User: The target is bacterial thioredoxin: MSQVASVGEGNFETEVVQASEVVVVDFWAEWCSPCKMLSPVLDKVASRYEGKLKVVKCNIDENNDIAAKYAIYSIPNLVFFRDGQVVNQAVGYMGEAQLAAKVDEVLES
The starting antibody Fv, numbered sequentially along each chain, is: VH: EVQLQQSGAELVKPGASVKISCKASGYTFTKYFMNWVKQSRGKSLEWIGYIYPDIGKTNYNQRFKGKATLTVDKSSSTAYIQLNSLTSEDSAVYYCARLDRRLMGAFGYWGQGTSVTVSS VL: DIVMTQTTSSLSASLGDRVTISCRASQDISGYLNWYQQKPDGTVKLLLYYADHLESGVPSRFSGSGSGTDYSLTISNLEPEDIATYYCQQSYRLPFTFGGGTKLEIK

Backbone model:
């Protein structure tokens, strides 16, 4: 679980909102089994889309204010940012092929 | 003890509006999504939408856009649904239900339901 | 929208029986399937969430299983208070959707 960088209150603005590339934020928690299943999938997607997509994770138990700001109702929750704005969102586990298709959709829109 | 207490039954005429309340107690109102669900007689449950009270963010089932408006009063820990331009098809029992992220998005607590009857 | 189907609308069984209620989703919902009990007086409570997680205070005679598109609720050793209508609901994608319900009657 160490390849995807963590974001939180101290660096969310710089790493997500001010980023030049599209950012996907994985909202997760330690008690969430499907979040743990998604982690290796996100590692693969981060590698596959290097230079086009920035992949980070945000623990909702450690970052309640951020989770509230983005109205996270269930996890895992993948929120896509472009130029500091939410442009797409996906809730729930998905495999690498499904996630790549979603990423392609966001990058093309 | 978590409780969701809804306002009483409504008998209204076609074309009118009605506003149903759901008063929450026993938990931090602003930190949980409040959902509204419709149950017509002899039919299943339909999700209307949610509101997240902390920031007022709503999401509506497309079928209820223009029909329903979800609001909250944080100072009284009360959620509201307003139903506009009522017709006989709006006659139903309306529930509020609290969503919890730790329940993977399930509705852990429900109000007792509010019956709305639209009659000419 | 994801369509949730409970093909059995009504079920009769005897006290002490084991019953299984089925629910099918129109697409893979990855285990985001919840079960609710609605008593005859209209009160609703959560029984199970995330397919097989038992909610606090719910008797262990209730259990859930399934994955992908096919899910079930099992009630073992039926008791009189189990007279109710049982609904499945998916929480995978908005809009959240419910099955048509299965009414359980005890003879």
């Amino acid at each position: 679980m160490s390849q995807v960088a963590s974001v939180g209150e101290g660096n969310f603005e710089t790493e997500v909102v001010q980023a030049s590339e599209v950012v996907v934020v994985d909202f997760w928690a330690e008690w969430c089994s499907p979040c743990k299943m998604l982690s290796p999938v996100l590692d693969k997607v981060a590698s596959r889309y290097e230079g086009k997509l920035k992949v980070v994770k945000c623990n909702i138990d450690e970052n309640n204010d951020i989770a509230a700001k983005y109205a996270i109702y269930s996890i895992p929750n993948l929120v896509f940012f472009r130029d500091g704005q939410v442009v797409n969102q996906a809730v729930g586990y998905m495999g690498e092929a499904q996630l790549a298709a979603k990423v392609d959709e966001v990058l093309e829109s | 003890e978590v409780q969701l207490q809804q306002s009483g039954a409504e008998l209204v005429k076609p074309g009118a509006s009605v506003k149903i309340s759901c008063k929450a107690s026993g938990y931090t109102f602003t930190k949980y999504f409040m959902n509204w669900v419709k149950q017509s007689r002899g039919k299943s449950l339909e999700w209307i939408g949610y509101i997240y009270p902390d920031i007022g963010k709503t999401n509506y089932n497309q079928r209820f856009k223009g029909k329903a408006t979800l609001t909250v009063d944080k100072s009284s820990s009360t959620a509201y649904i307003q139903l506009n331009s009522l017709t006989s098809e709006d006659s139903a029992v309306y529930y509020c239900a609290r969503l919890d992220r730790r329940l993977m998005g399930a509705f852990g607590y429900w109000g007792q339901g509010t019956s709305v009857t639209v009659s000419s | 929208d994801i369509v949730m189907t409970q093909t059995t609308s009504s079920l009769s069984a005897s006290l002490g029986d084991r019953v299984t209620i089925s629910c099918r989703a129109s697409q893979d919902i990855s285990g985001y399937l919840n079960w609710y009990q609605q008593k005859p007086d209209g009160t609703v409570k959560l029984l199970l969430y995330y397919a097989d997680h038992l909610e606090s205070g719910v008797p262990s005679r209730f259990s859930g299983s399934g994955s992908g598109t096919d899910y079930s609720l099992t009630i073992s050793n039926l008791e009189p208070e189990d007279i109710a209508t049982y609904y499945c609901q998916q929480s995978y994608r908005l809009p959240f959707t419910f099955g048509g319900g299965t009414k359980l009657e005890i003879k």

Model: Every structure and effect described here comes from a computed prediction of the interface, not from a measurement.

User: Say what heavy R101F/light Y32S does to the interaction with the target.

Model: It is predicted to loosen the interaction. Heavy Arg101 hydrogen-bonds to the backbone of target Ile72, and light Tyr32 to that of target Ile75. The mutant loses both bonds: heavy Phe101 rests against target Trp31 and Ile60 instead, and light Ser32 makes no lasting contact. Either loss could be responsible. The starting design remains the best design so far, and each mutant is built on whichever design holds that place.

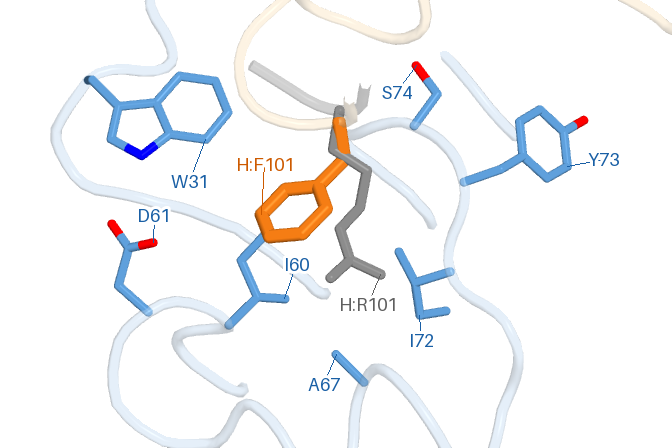
Heavy R101F near target Trp31, Ile60 and Ile72, with the old side chain gray, the new one orange and target residues blue. In every panel, a dashed line is a polar contact in that particular model; the text counts only contacts that most of the models share.

User: Assume heavy R101Q/R102W is introduced. Is binding predicted to drop?

Model: Yes, it is predicted to drop sharply. Heavy Gln101 still touches target Tyr73 but gives up both the packing and the hydrogen bond with target Ile72, perhaps because glutamine is shorter than arginine. Heavy Trp102 lies against target Trp31, as the arginine does. The visible loss is at heavy 101, though both mutations may contribute.

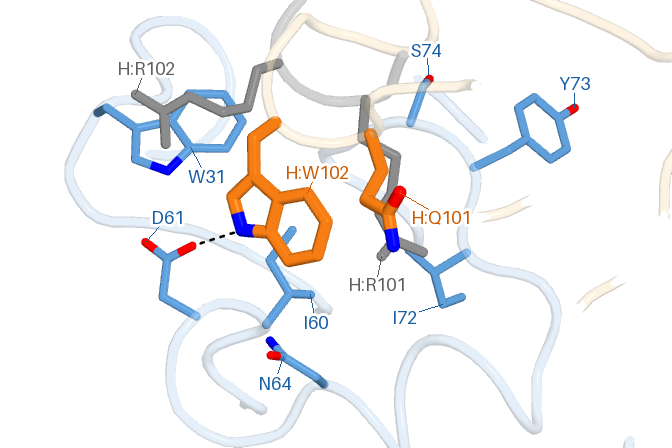
Heavy R101Q/R102W with target Trp31, Ile72 and Tyr73.

User: Rate heavy Y52I/R102V: helps, hurts, or neutral?

Model: It hurts predicted binding badly. In the starting design, heavy Tyr52 sits against target Ala68 and heavy Arg102 against target Trp31. Shorter, branched side chains may not span those gaps, but the mutant cannot be placed reliably on the target, so there are no new contacts to confirm this.

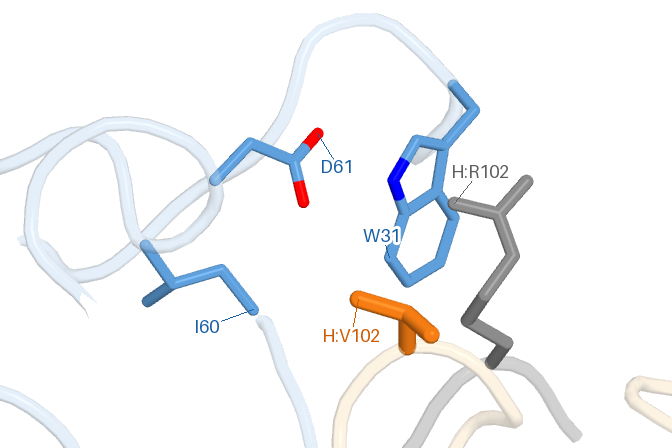
Heavy R102V beside target Trp31, Ile60 and Asp61.

User: Does light Y92D/L94N favour binding or disfavour it?

Model: The prediction strongly disfavours it. In CDR-L3, light Leu94 packs against target Tyr73, whereas asparagine only grazes it. Light 92 makes glancing contacts as either tyrosine or aspartate, and neighbouring light Arg93 loses its hydrogen bond to the backbone of target Val91. Small polar groups are probably poor partners for the surface around this aromatic ring.

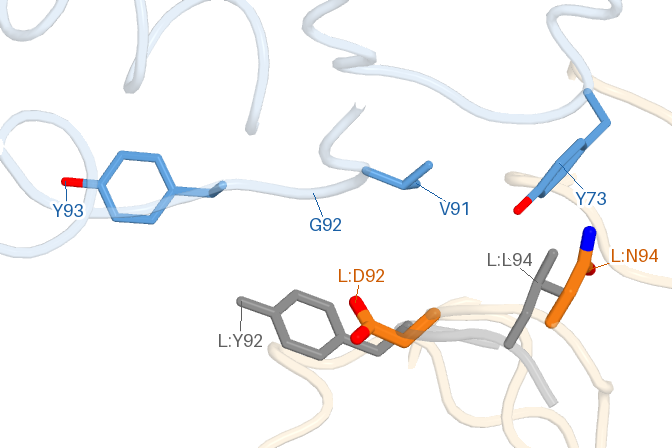
Light Y92D/L94N with target Tyr73, Val91, Gly92 and Tyr93.

User: Following heavy M104P/light Y92R, how does the binder compare with the best design so far?

Model: It is predicted to bind far worse, with no dependable bound arrangement. Before the change, heavy Met104 contacts target Pro34, and light Tyr92 skims target Val91, Gly92 and Tyr93. Proline restricts the backbone and could distort CDR-H3, while arginine brings a charge toward uncharged residues. Both explanations are inferences.

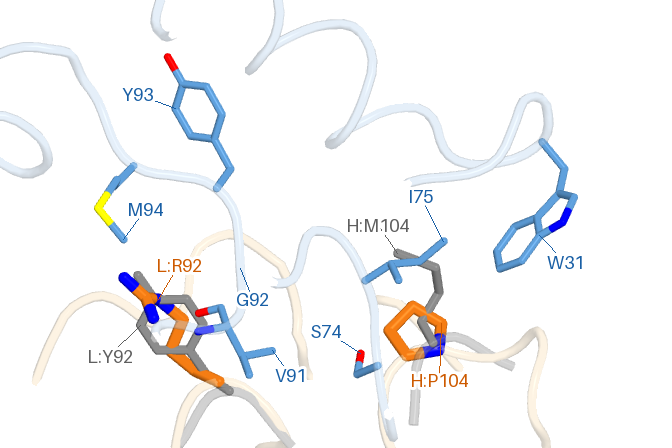
Heavy M104P/light Y92R laid onto the earlier design's pose, near target Trp31, Ile75 and Val91.

User: Does heavy Y52R/light Y32F leave affinity intact?

Model: No, predicted affinity falls steeply. Phenylalanine keeps the ring of light Tyr32 but lacks the hydroxyl that bonds to the backbone of target Ile75. Heavy Arg52 replaces the ring lying on target Ala68 with a flexible, charged chain. The modelled complex is too uncertain to show which matters more.

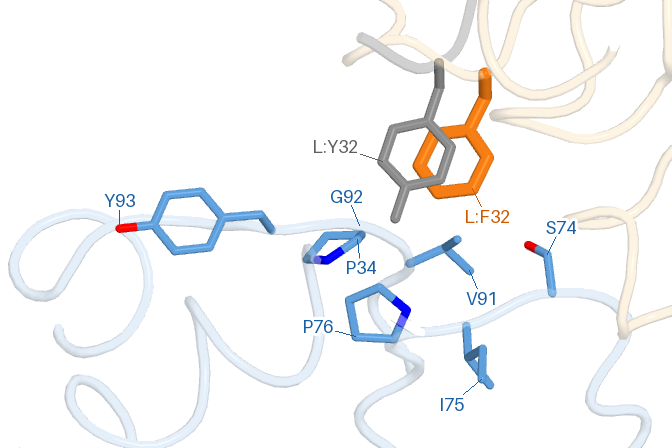
Light Y32F among target Pro34, Ile75 and Gly92.

User: Say what heavy F33A/light F96T does to the interaction.

Model: It loosens the modelled interaction. Heavy Phe33 covers target Ala71, Ile72 and Tyr73, and light Phe96 also meets that tyrosine. Neither small replacement keeps a steady contact. Heavy Tyr52 picks up target Ala71 and a hydrogen bond to the backbone of target Ile72, but this apparently cannot repay the lost aromatic packing.

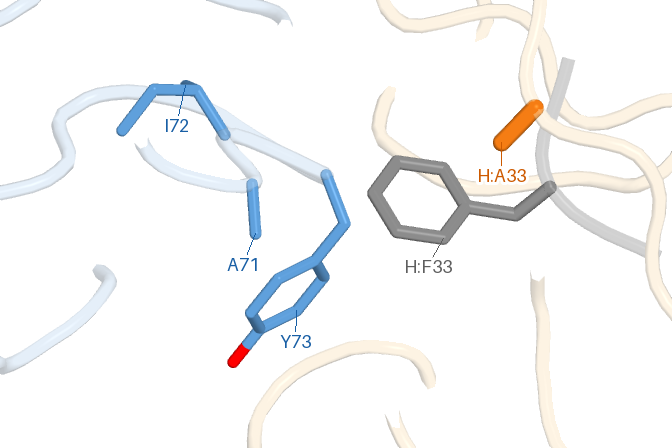
Heavy F33A facing target Ala71, Ile72 and Tyr73.

User: Suppose heavy G105L/light Y32H is introduced. Is binding predicted to drop?

Model: Yes, a large drop is predicted, and the mutant's position on the target is unresolved. Heavy Gly105 lies just within reach of target Tyr73 and Ser74, where leucine may not fit. At light 32, histidine is shorter than tyrosine and may miss the backbone of target Ile75.

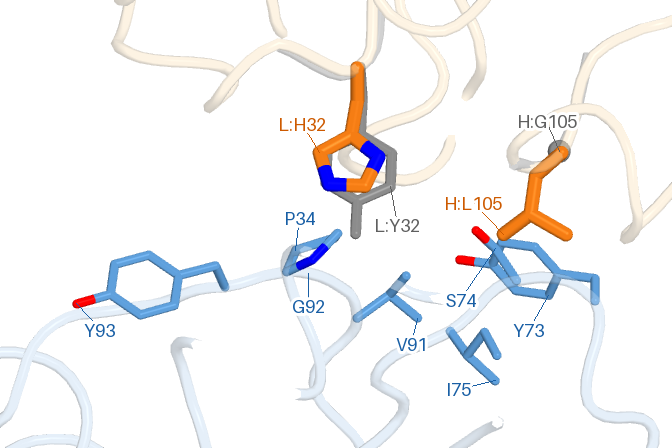
Heavy G105L/light Y32H laid onto the earlier design's pose, with target Tyr73, Ser74 and Ile75.

User: Does heavy M104Q/light S30N help, hurt, or make no difference?

Model: It helps predicted binding, and this mutant becomes the best design so far. Heavy 104 leaves target Pro34 and, as glutamine, packs against target Ile75 and hydrogen-bonds to its backbone. In CDR-L1, light Ser30 only brushes target Tyr93, whereas asparagine bonds to the backbone of target Val91 and Tyr93. Amides both donate and accept hydrogen bonds, which plausibly suits these exposed stretches of loop, though neither mutation can take the credit alone.

Elsewhere, light Arg93 loses its bond to target Val91, heavy Phe33 trades target Ala71 for Ala68, and heavy Ile55 gains target Asp65 and Ala68.

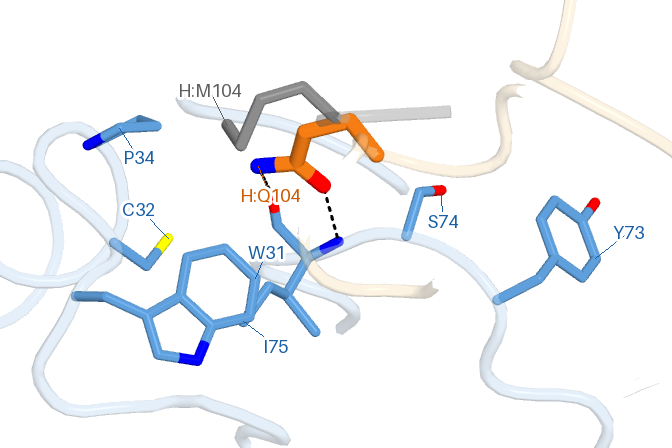
Heavy M104Q with target Pro34, Ser74 and Ile75.

User: On that new background, does heavy G105D/light Y32F favour binding or disfavour it?

Model: It is predicted to disfavour binding heavily, and no trustworthy complex emerges. In the best design so far, heavy Gly105 forms a backbone-to-backbone hydrogen bond with target Tyr73, a close approach that aspartate could disrupt. Light Tyr32 lies against target Ser74, Val91 and Gly92, and phenylalanine again removes the hydroxyl that reaches target Ile75.

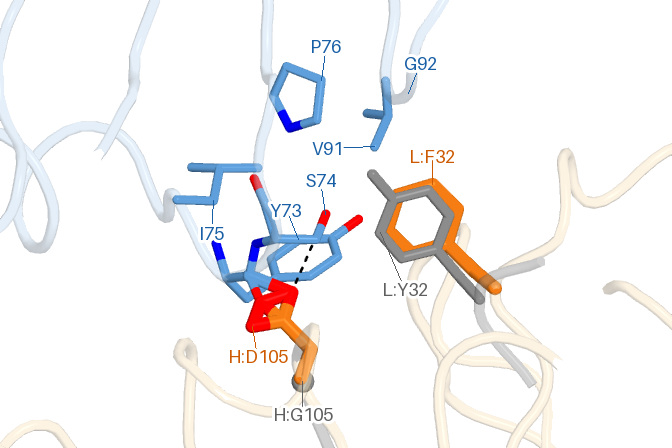
Heavy G105D/light Y32F near target Tyr73, Ser74, Ile75 and Val91.

User: After light N30L/L94Y, how does binding compare with the best design so far?

Model: It is predicted to be weaker. Light Leu30 touches target Gly92 but cannot make asparagine's hydrogen bonds to target Val91 and Tyr93. Light Tyr94 still packs against target Tyr73, yet its backbone no longer bonds to that residue. Heavy Ile55 also loses the target helix at Asp65, Ala68 and Lys69. Some added packing by heavy Arg101 and Gln104 seems insufficient to compensate.

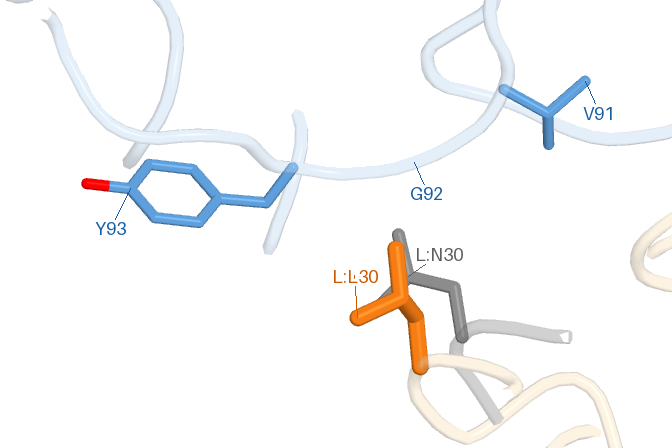
Light N30L alongside target Val91, Gly92 and Tyr93.

User: Is affinity left intact by light Y92W/L94I?

Model: No, computed affinity drops a long way. Light Tyr92 and Leu94 each hydrogen-bond to target Tyr73 through their own backbone. The replacements preserve packing, tryptophan on target Val91 and Gly92 and isoleucine on target Tyr73, but those bonds vanish, as does the bond from heavy Arg101 to the backbone of target Asn64. Even conservative changes in shape may move CDR-L3 out of register.

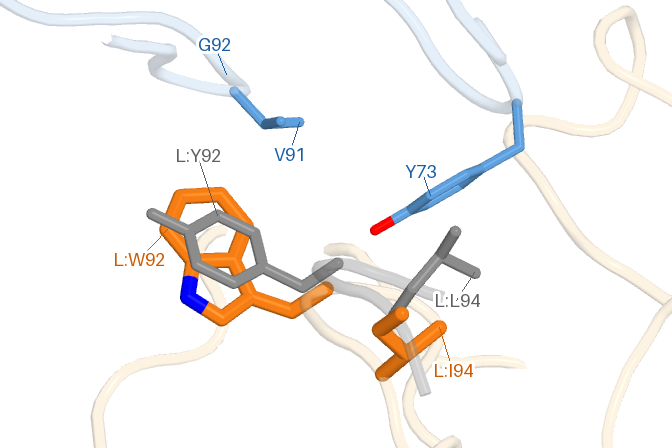
Light Y92W/L94I with target Tyr73, Val91 and Gly92.

User: What does heavy G105F/light Y92E do to the interaction?

Model: It greatly loosens the predicted interaction. Heavy Phe105 touches a broad patch, including target Trp31, Ile60 and Ile75, but the binder shifts and glycine's backbone bond with target Tyr73 is lost. The backbone of light Glu92 bonds to target Ser74 instead of Tyr73, and the packing on target Val91 disappears. The new contacts seem to come at the cost of the original fit.

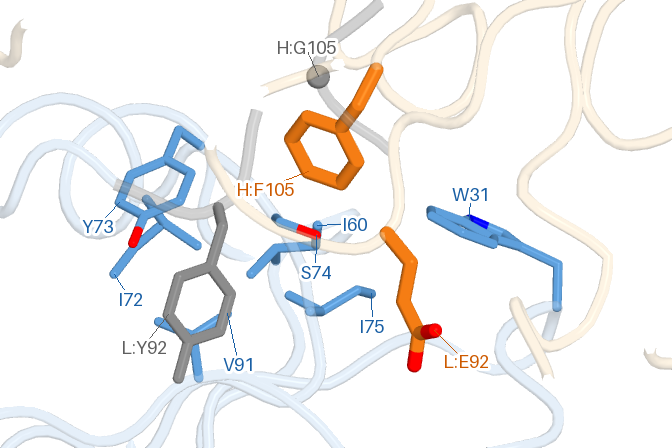
Heavy G105F/light Y92E amid target Trp31, Ile60, Tyr73 and Ser74.

User: Assume light N30L/Y32S is introduced. Is binding expected to fall?

Model: Yes, it is expected to fall severely. Light Asn30 and Tyr32 tie CDR-L1 to the target backbone at Val91, Tyr93 and Ile75. Leucine only brushes target Val91, and serine finds no stable partner. Heavy Phe33, Ile55 and Arg101 lose contacts too, which suggests that this light-chain loop helps position the whole binder.

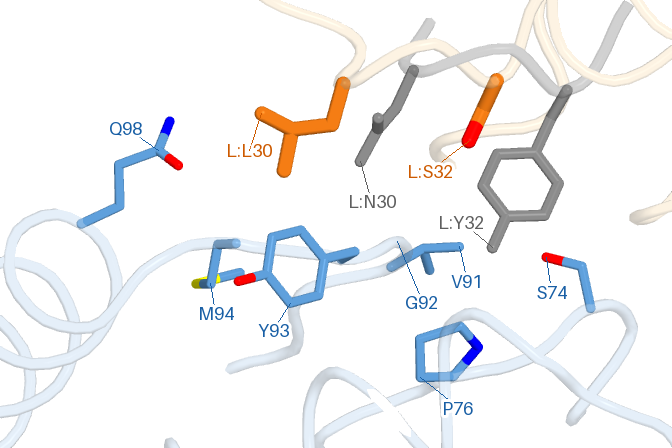
Light N30L/Y32S near target Ser74, Val91, Gly92 and Tyr93.

User: Rate heavy K57F/Q104P: helps, hurts, or neutral?

Model: It hurts greatly in the prediction, leaving the binding geometry uncertain. Heavy Lys57 only skims target Ala68 and Lys69, whereas heavy Gln104 bonds to the backbone of target Ile75. Proline removes that amide and constrains the loop, making it the likelier culprit, although both mutants with heavy Pro104 carry another mutation.

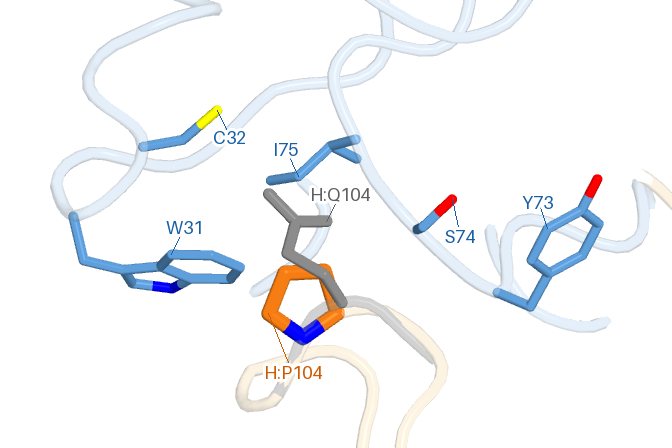
Heavy Q104P beside target Trp31, Ser74 and Ile75.

User: Does heavy R102S/light N30S favour binding or disfavour it?

Model: It is predicted to disfavour it. Heavy Ser102 still touches target Trp31 but lacks arginine's salt bridge to target Asp61. Returning light 30 to serine removes the bonds to target Val91 and Tyr93. This fits a useful role for the asparagine, but the effect cannot be separated from that of the lost salt bridge.

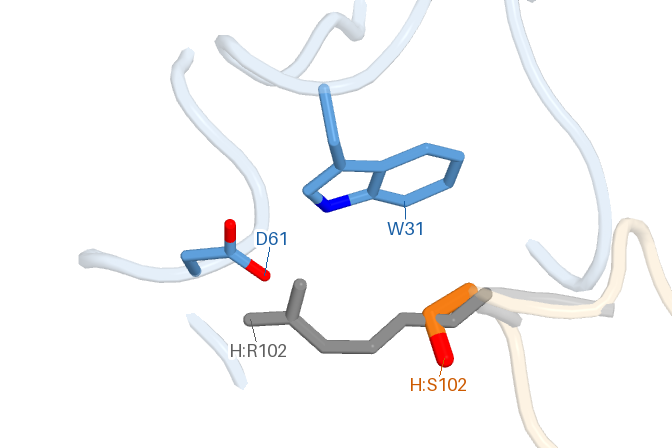
Heavy R102S with target Trp31 and Asp61.

User: Following heavy R101W/R102K, how does the binder compare with the best design so far?

Model: It is predicted to bind better, and both mutations are kept. Heavy Trp101 retains arginine's contacts with target Ile60 and Tyr73 and its bond to the backbone of target Ile72. It gives up hydrogen bonding to target Asn64 but packs against that residue and against target Trp31 and Ala67. Tryptophan offers a broad ring together with an NH donor, which may explain the contrast with phenylalanine and glutamine, both of which lose the bond to target Ile72.

Heavy Lys102 stays on target Trp31 without the salt bridge, and the backbones of heavy Gln104 and light Ser91 gain bonds to target Ser74. The contacts point toward the tryptophan, but no mutant isolates it.

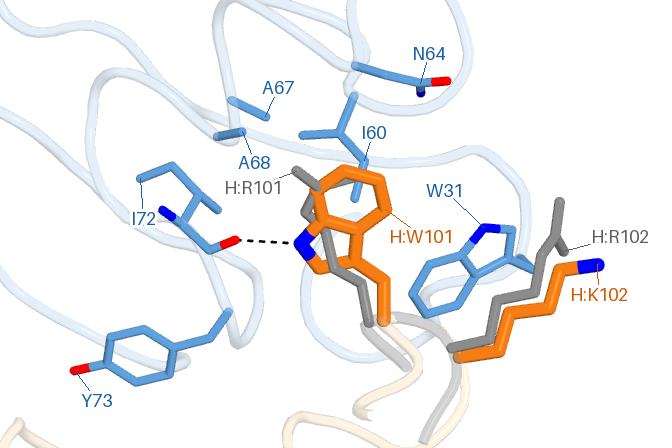
Heavy R101W/R102K among target Trp31, Ile60, Asn64, Ile72 and Tyr73.

User: Which design is best overall?

Model: The one carrying heavy R101W/R102K/M104Q and light S30N. It is predicted to bind far better than the start, and its interface is modelled with confidence.

Its sequence is: VH: EVQLQQSGAELVKPGASVKISCKASGYTFTKYFMNWVKQSRGKSLEWIGYIYPDIGKTNYNQRFKGKATLTVDKSSSTAYIQLNSLTSEDSAVYYCARLDWKLQGAFGYWGQGTSVTVSS VL: DIVMTQTTSSLSASLGDRVTISCRASQDINGYLNWYQQKPDGTVKLLLYYADHLESGVPSRFSGSGSGTDYSLTISNLEPEDIATYYCQQSYRLPFTFGGGTKLEIK

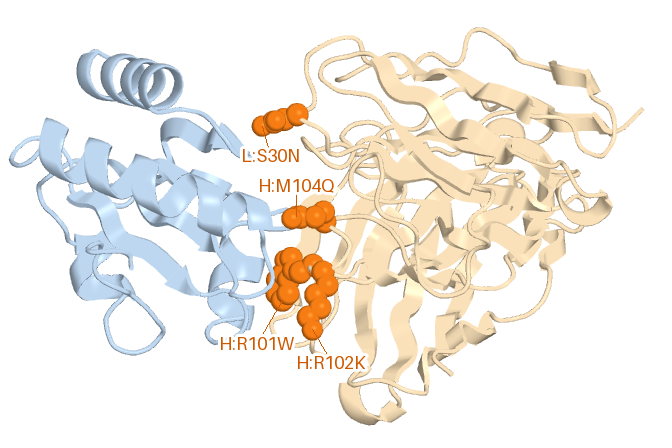
The whole final complex, with the target pale blue, the binder pale orange and the side chains that differ from the start as orange spheres.

User: What does this target want from a binder?

Model: The predictions favour hydrogen bonds to the backbone of the target's loops, from Ile72 to Ile75 and from Val91 to Tyr93, with close packing around them. That means amides at heavy 104 and light 30, tyrosine with its hydroxyl at light 32, and a large aromatic donor at heavy 101. A long basic side chain at heavy 102 appears to suit target Trp31, even without a salt bridge.

They also favour surrounding target Tyr73 with nonpolar side chains at heavy 99, light 94 and light 96, while the backbones of heavy Gly105, light Tyr92 and light Leu94 bond to it. Against the target helix near Ala68, the best design keeps aromatic heavy Phe33 and Tyr52 and aliphatic heavy Ile55.

The predictions argue against replacing glycine at heavy 105, putting proline at heavy 104, shrinking the contacting aromatics, or reshaping light 92 and 94. Because the mutations come in pairs, each of these preferences is an inference. The recurring pattern is that added packing does not rescue predicted binding when hydrogen bonds to those target loops are lost.